# Editing a minibinder against a cupin domain protein

The target is an (S)-ureidoglycine aminohydrolase cupin domain-containing protein from Alphaproteobacteria.

Target sequence: MDALYFYDVTKLGTPEPGAPVPDRVVEGAPTNKTWEIEVTPDGSVSTGIWEVQGGAWRVVKETWEFCTIIEGESELIEDGKEPRRITVGDSFIMRPGHSYIWRVITPTKKIYVIREDV

Starting binder: GFKKLKAILPDEEEVKKLFGLPDDAQQPDFVLEDDDGNKFYVWGDFKKNKYKILDSDGNEVEYKIEEKKDKYTIFLKDNDGDEYVITKNMDH

Computed backbone of the complex, before any changes:
């Protein structure tokens, strides 16, 4: 096993397709693709690349997640607040115990790291 | 027991031919496939807060969704009574 791994969108294999559960969709018909790259042996940390297009849905977080946007544009919209635009180079944390709207402006791709207490 | 499913990308030409769909029809959001190559085609219907799931013959398939933490599990039962399961991550 190599000591280092470098994320490279040009070397991704076949993704796992998906979509938000329907009752969380607020606009359009959003769909996503996930390239899971690595999961720790105990399953507590996972990382990969995720892409979404085609709408907006309510994100409900029950895990801790770090994200870096590597392609496209979206908005994150907390209830009662102005939308926050996210685009290439933006990094943010999605904390457990919160929900908000993710609205896709153009197909959006991120590197994610998720930590789940096991 | 439950047969394990995996999610795969829809094959647009296969779907159009299989269900007689026009070129502008909504494709499935994803397709579920078991180890034997049996396929189930999944569309989201956000106005009804549910999926529509068809087998290869175009018959509607009964399903149940259970949500736990950032995951959801879809259970399917086909016309022969065989049962299937897949767990997917919500909202990466």
């Amino acid at each position: 096993m190599d000591a280092l791994y470098f994320y490279d969108v040009t070397k991704l294999g076949t993704p796992e397709p998906g979509a938000p559960v329907p009752d969380r969709v607020v606009e359009g018909a959003p769909t996503n693709k996930t390239w899971e790259i690595e999961v720790t042996p105990d399953g507590s940390v996972s990382t990969g690349i995720w892409e979404v297009q085609g709408g907006a849905w309510r994100v409900v977080k029950e895990t801790w997640e770090f994200c870096t946007i590597i392609e496209g544009e979206s908005e994150l919209i907390e209830d009662g607040k102005e939308p926050r635009r996210i685009t290439v180079g933006d990094s943010f944390i999605m904390r457990p115990g919160h929900s908000y709207i993710w609205r896709v402006i153009t197909p959006t791709k991120k590197i994610y790291v998720i930590r789940e207490d096991v | 027991g439950f047969k394990k499913l995996k999610a795969i990308l829809p094959d647009e030409e296969e779907v159009k031919k299989l269900f007689g769909l026009p070129d502008d029809a909504q494709q499935p959001d994803f397709v579920l496939e078991d180890d034997d190559g049996n396929k189930f085609y999944v569309w989201g219907d956000f106005k009804k807060n549910k999926y529509k799931i068809l087998d290869s013959d175009g018959n509607e398939v009964e399903y149940k969704i259970e949500e736990k933490k950032d995951k959801y599990t879809i259970f399917l039962k086909d016309n022969d009574g065989d049962e299937y399961v897949i767990t997917k991550n919500m909202d990466h």

All structures and binding changes here are computational predictions, not measurements.

## The central strands and nearby loops

The first design carries F46M/Y51L, and computed binding falls sharply. Binder Met46 keeps the phenylalanine's contact with target Val25 and also reaches Gly28 and Ala29, while binder Leu51 rests on target Pro22 as the tyrosine did. Other contacts disappear, including the salt bridge from binder Asp70 to target Lys61. Removing the aromatic rings may shift the fit, but the edits cannot be judged separately. The start remains the working design.

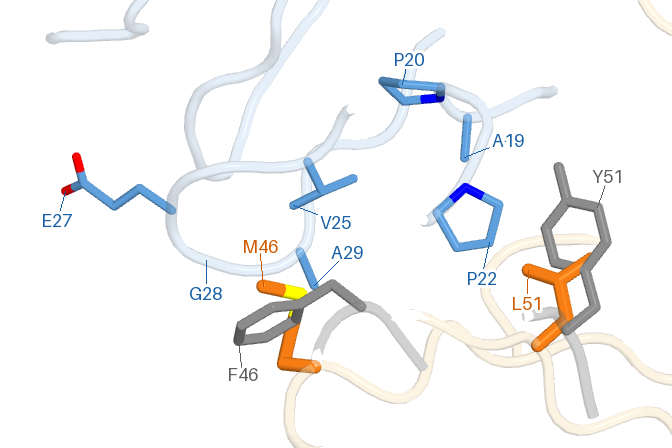
F46M/Y51L near target Pro22, Val25 and Ala29, with old side chains gray, new ones orange and target residues blue. Only one of the repeated predictions is pictured each time, with dashes for its possible hydrogen bonds; the description keeps to bonds found in a majority of the models.

K50L/K69S/D70Y has a strongly negative predicted effect. Binder Lys50 only grazed the target, but loop residue Lys69 contacted target Glu62, and binder Asp70 paired with target Lys61 and hydrogen-bonded to Glu62 and Thr63. Disrupting that polar network is a plausible cause, though the edited binder cannot be placed reliably enough to tell.

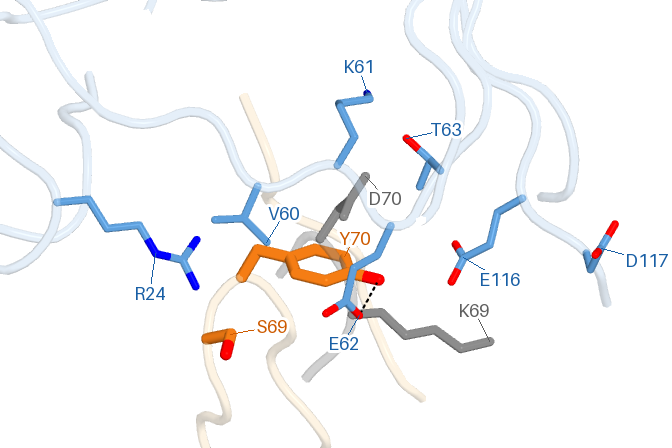
D70Y and K69S beside target Lys61, Glu62 and Thr63.

With G44M, computed binding is about the same. The binder's strand glycine had no stable contact, whereas methionine reaches target Pro22, Val25 and Ala29. Lost packing by binder Asp29 and Asn49 may offset this nonpolar gain, and the edit is not kept.

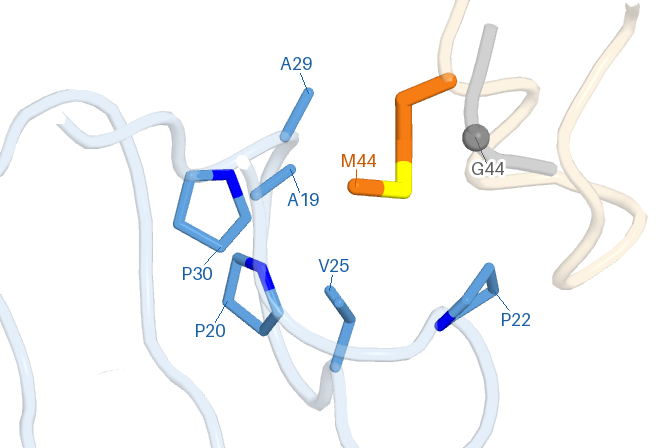
G44M facing target Pro22, Val25 and Ala29.

## The C-terminal tail and its surroundings

F46A/D70T/H92R raises computed binding. Binder Ala46 still touches target Val25, and binder Thr70 trades the aspartate's polar network for a hydrogen bond to target Glu116. At the binder's end, Arg92 keeps the histidine's packing on target Tyr112 and Ile114, gives up Trp50 and Lys110, and gains Thr34 and a hydrogen bond to Ser46. Binder Asp91 now bonds to target Lys61 and Thr63. This comparison alone credits no single edit, and all three enter the working design.

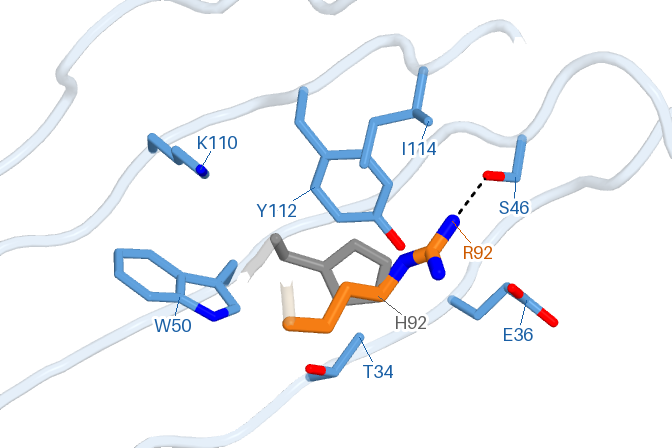
H92R among target Thr34, Ser46, Tyr112 and Ile114.

Next comes E14D/R92H, and computed binding goes down. Binder position 14, in a helix, makes no lasting target contact with either side chain. The restored His92 lies against target Trp50, Glu65, Lys110, Tyr112 and Ile114 but lacks the bond to Ser46, and binder Asp91 loses its new bonds. Position 92 is the likelier cause.

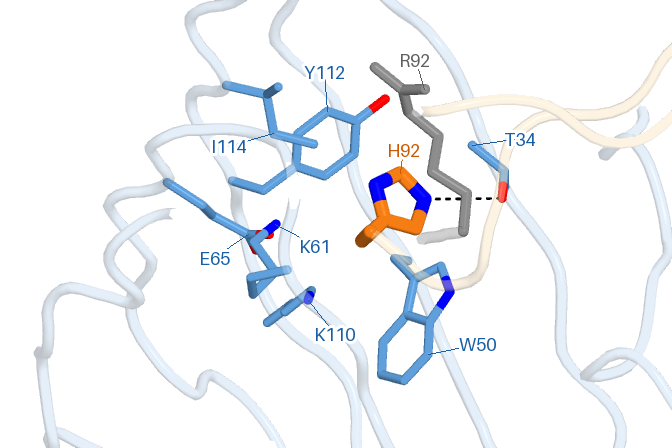
R92H with target Trp50, Glu65, Lys110 and Tyr112.

For K88M, the predicted effect is large and negative. Binder Lys88, on the strand before the tail, formed a salt bridge with target Glu16 and a hydrogen bond to the backbone of Pro17. Methionine can replace neither, and it lands on target Val21 and Pro22 with the binder in a different pose. Those polar bonds probably help set the binder's orientation.

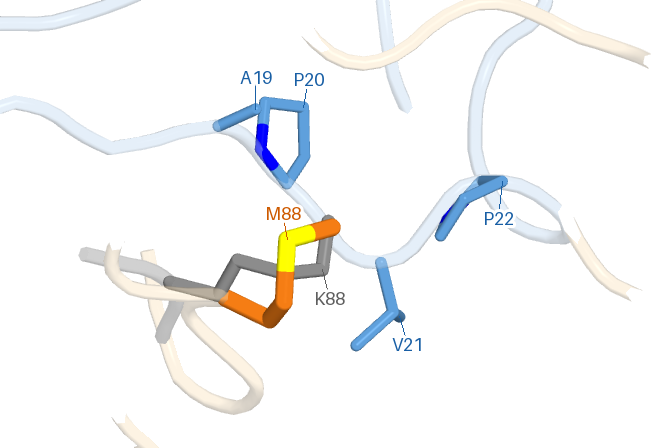
K88M near target Val21 and Pro22, with the old binder overlaid on the new pose.

R92N lowers computed binding. Binder Asn92 makes a backbone hydrogen bond to target Lys110 but loses the arginine's contacts with target Thr34, Ser46, Tyr112 and Ile114. Binder Asp91 again lets go of target Lys61 and Thr63. Together with the histidine result, this suggests that the site suits arginine's long reach and polar tip, so Arg92 stays.

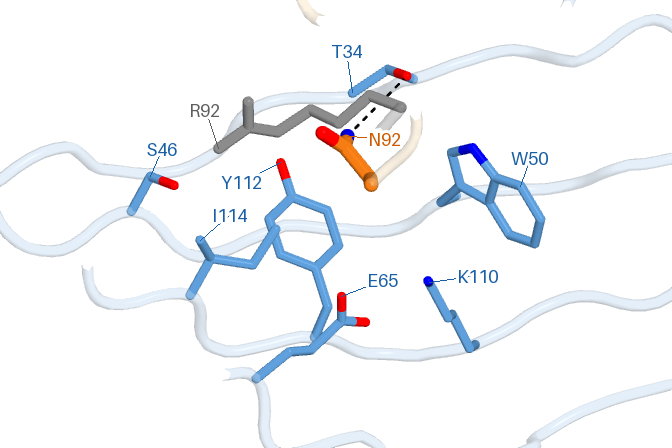
R92N near target Ser46, Lys110, Tyr112 and Ile114.

Y51W/K88Q/M90K leaves computed binding roughly level. Binder Trp51 keeps a ring on target Pro22. Binder Gln88 hydrogen-bonds to target Glu16 and the Pro17 backbone, hinting that a neutral donor can stand in for lysine. Binder Lys90 replaces methionine's packing on target Arg24 with a close approach of like charges. Gains and losses could be cancelling, and none of these edits is kept.

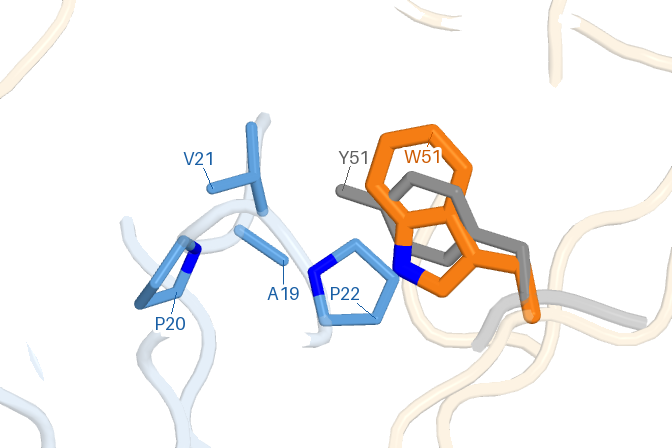
Y51W beside target Val21 and Pro22.

The predicted effect of D91P is positive. Binder Asp91 bonded to target Lys61 and Thr63 but sat near the negatively charged Glu65. Proline instead nestles against target Pro20 and Trp57, while binder Arg92 gains packing on target Trp50 and a backbone hydrogen bond to Lys110. Less repulsion, nonpolar contact and a stiffer tail may all contribute. Pro91 joins the working design.

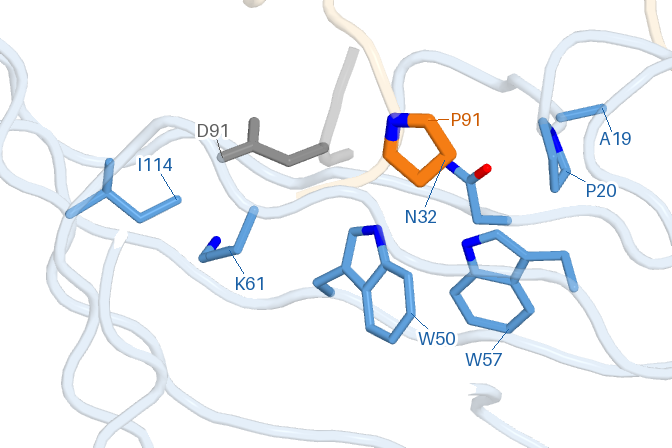
D91P with target Pro20, Trp57 and Lys61.

Computed binding drops with M90N. In the working design, binder Met90 leans on target Val21, whereas the shorter, polar asparagine finds no consistent partner. Binder Asn49 also loses a hydrogen bond to the backbone of target Asp23. New contacts from binder Thr70 and Tyr72 apparently do not compensate.

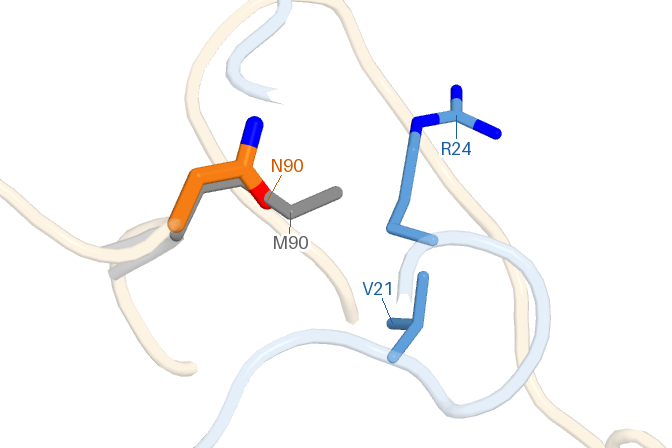
M90N near target Val21 and Arg24.

M90N/P91D also sends computed binding down. This time binder Asn90 hydrogen-bonds to target Arg24, and binder Asp91 bonds to target Lys61, Glu62 and Thr63. The tail gives up packing on target Pro20, Val21 and Trp57, and its bond to Lys110. Polar groups must shed water to pair, which may make this a poor trade. Met90 and Pro91 stay.

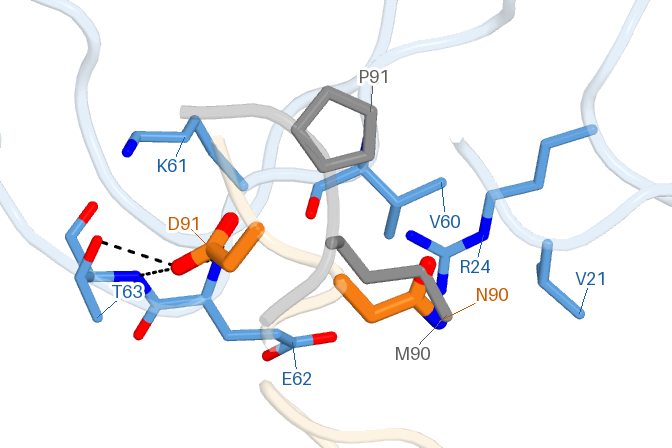
M90N/P91D near target Arg24, Lys61 and Thr63, with the old binder overlaid on the new pose.

## Around the target's proline-rich stretch

D29A makes no appreciable difference to computed binding. Binder Asp29 lay against target Ala19 and Thr31, which alanine only brushes. The aspartate seems dispensable, but the working design is unchanged.

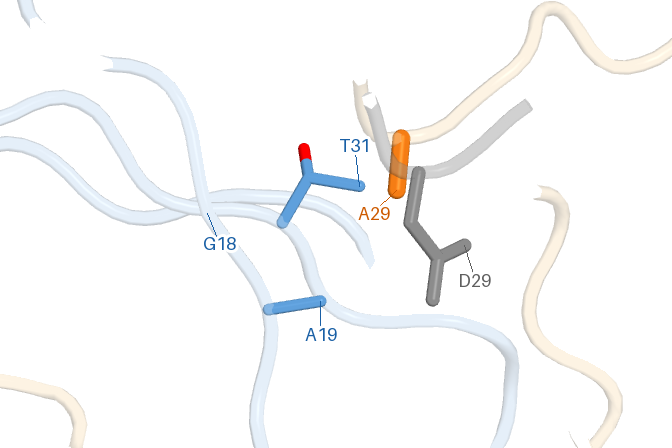
D29A beside target Gly18, Ala19 and Thr31.

With D29A/G44Y, computed binding goes up. Binder Ala29 again makes only glancing contact, while binder Tyr44 covers target Pro22, Val25 and Ala29, a nonpolar patch that glycine hardly reached. Binder Tyr51 and Tyr72 gain hydrogen bonds to the target backbone at Pro20 and Ala19, though binder Ala46 and Asn49 lose contacts.

Since D29A alone was neutral, the tyrosine probably drives the gain. Methionine reached the same patch without benefit in the starting binder, so ring shape or the intervening edits may matter. Both edits are carried forward.

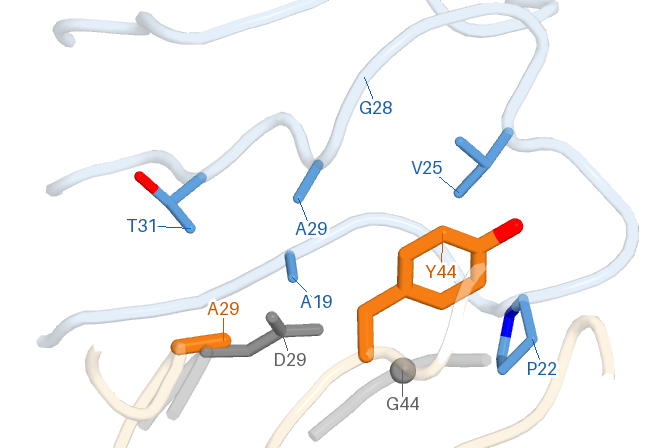
D29A/G44Y with target Ala19, Pro22, Val25 and Ala29.

The predicted effect of N49F is neutral. Binder Asn49 skims target Pro22 and Asp23, and phenylalanine merely skims Pro22. The position seems too peripheral for a ring to help, and Asn49 stays.

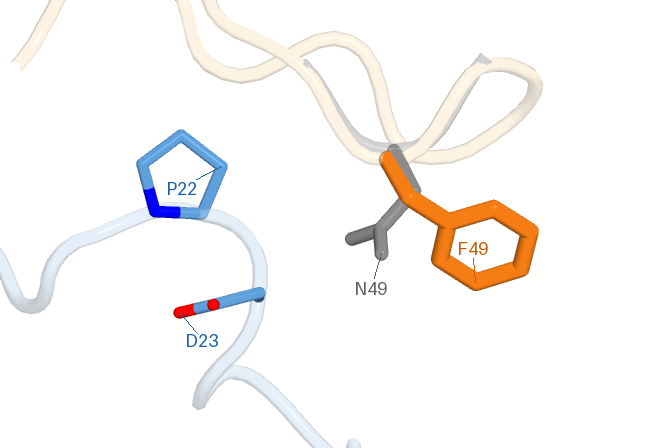
N49F near target Pro22 and Asp23.

## The aromatic patch and the C-terminal segment

Computed binding holds about steady with Y44F/Y51W/P91D. Binder Phe44 covers the same patch as tyrosine, and binder Trp51 stays on target Pro22 but loses the bond to Pro20. Binder Asp91 swaps proline's packing for bonds to target Lys61 and Thr63, again near Glu65. The contacts do not explain why giving up proline carries no net cost here. The edits are not adopted.

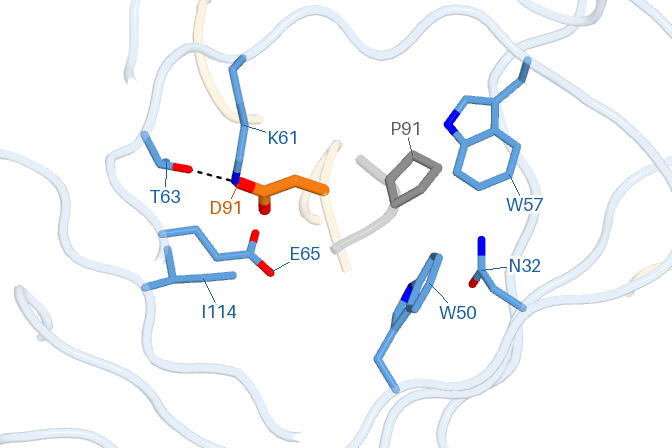
P91D among target Trp57, Lys61, Thr63 and Glu65.

K88R leaves computed binding essentially unchanged. Binder Arg88 reproduces lysine's salt bridge to target Glu16 and its hydrogen bond to the Pro17 backbone, consistent with those bonds mattering more than the residue that supplies them. Lys88 stays.

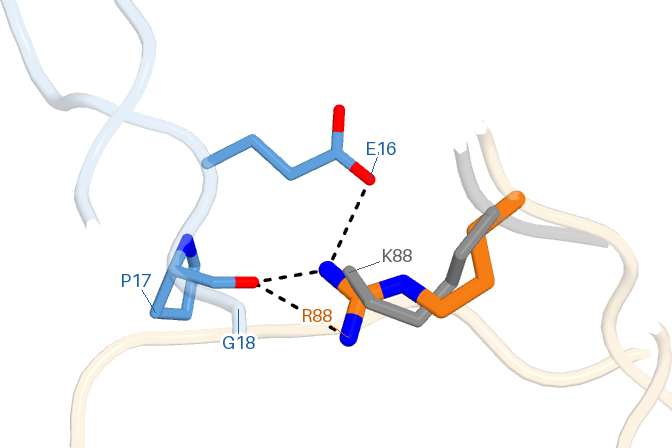
K88R with target Glu16 and Pro17.

## The whole interface

The best design is the one produced by D29A/G44Y. It carries D29A/G44Y/F46A/D70T/D91P/H92R relative to the start, its computed binding is far higher, and its interface is predicted with confidence.

Final binder: GFKKLKAILPDEEEVKKLFGLPDDAQQPAFVLEDDDGNKFYVWYDAKKNKYKILDSDGNEVEYKIEEKKTKYTIFLKDNDGDEYVITKNMPR

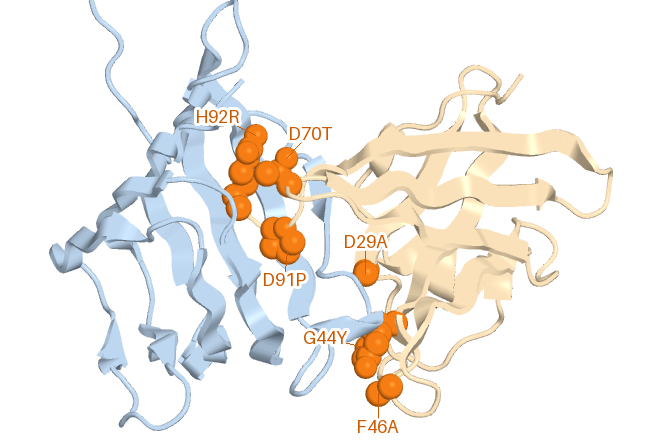
The final complex, with the target pale blue, the binder pale orange and side chains that differ from the start as orange spheres.

The predictions favor a binder that covers the target's proline-rich stretch and bonds to its backbone. That means an aromatic ring at binder position 44 over target Pro22, Val25 and Ala29, and another at 51 against target Pro22. Binder position 88 appears to need a hydrogen-bond donor for target Glu16 and Pro17: lysine, arginine or perhaps glutamine. Binder Ala7, Leu9, Phe30, Glu67 and Tyr72 also line this stretch, though their preferences are untested.

In the binder's tail, the predictions favor methionine at 90 against target Val21 and Arg24, and proline at 91 against target Pro20 and Trp57. At 92 they favor arginine, which ends up lying on target Trp50, Tyr112 and Ile114 and forming a salt bridge with Glu36.

They argue against a nonpolar residue at binder position 88, shorter side chains at 92, and trading the tail's packing for polar bonds. F46M/Y51L and K50L/K69S/D70Y are also combinations to avoid, although the responsible edits are unresolved.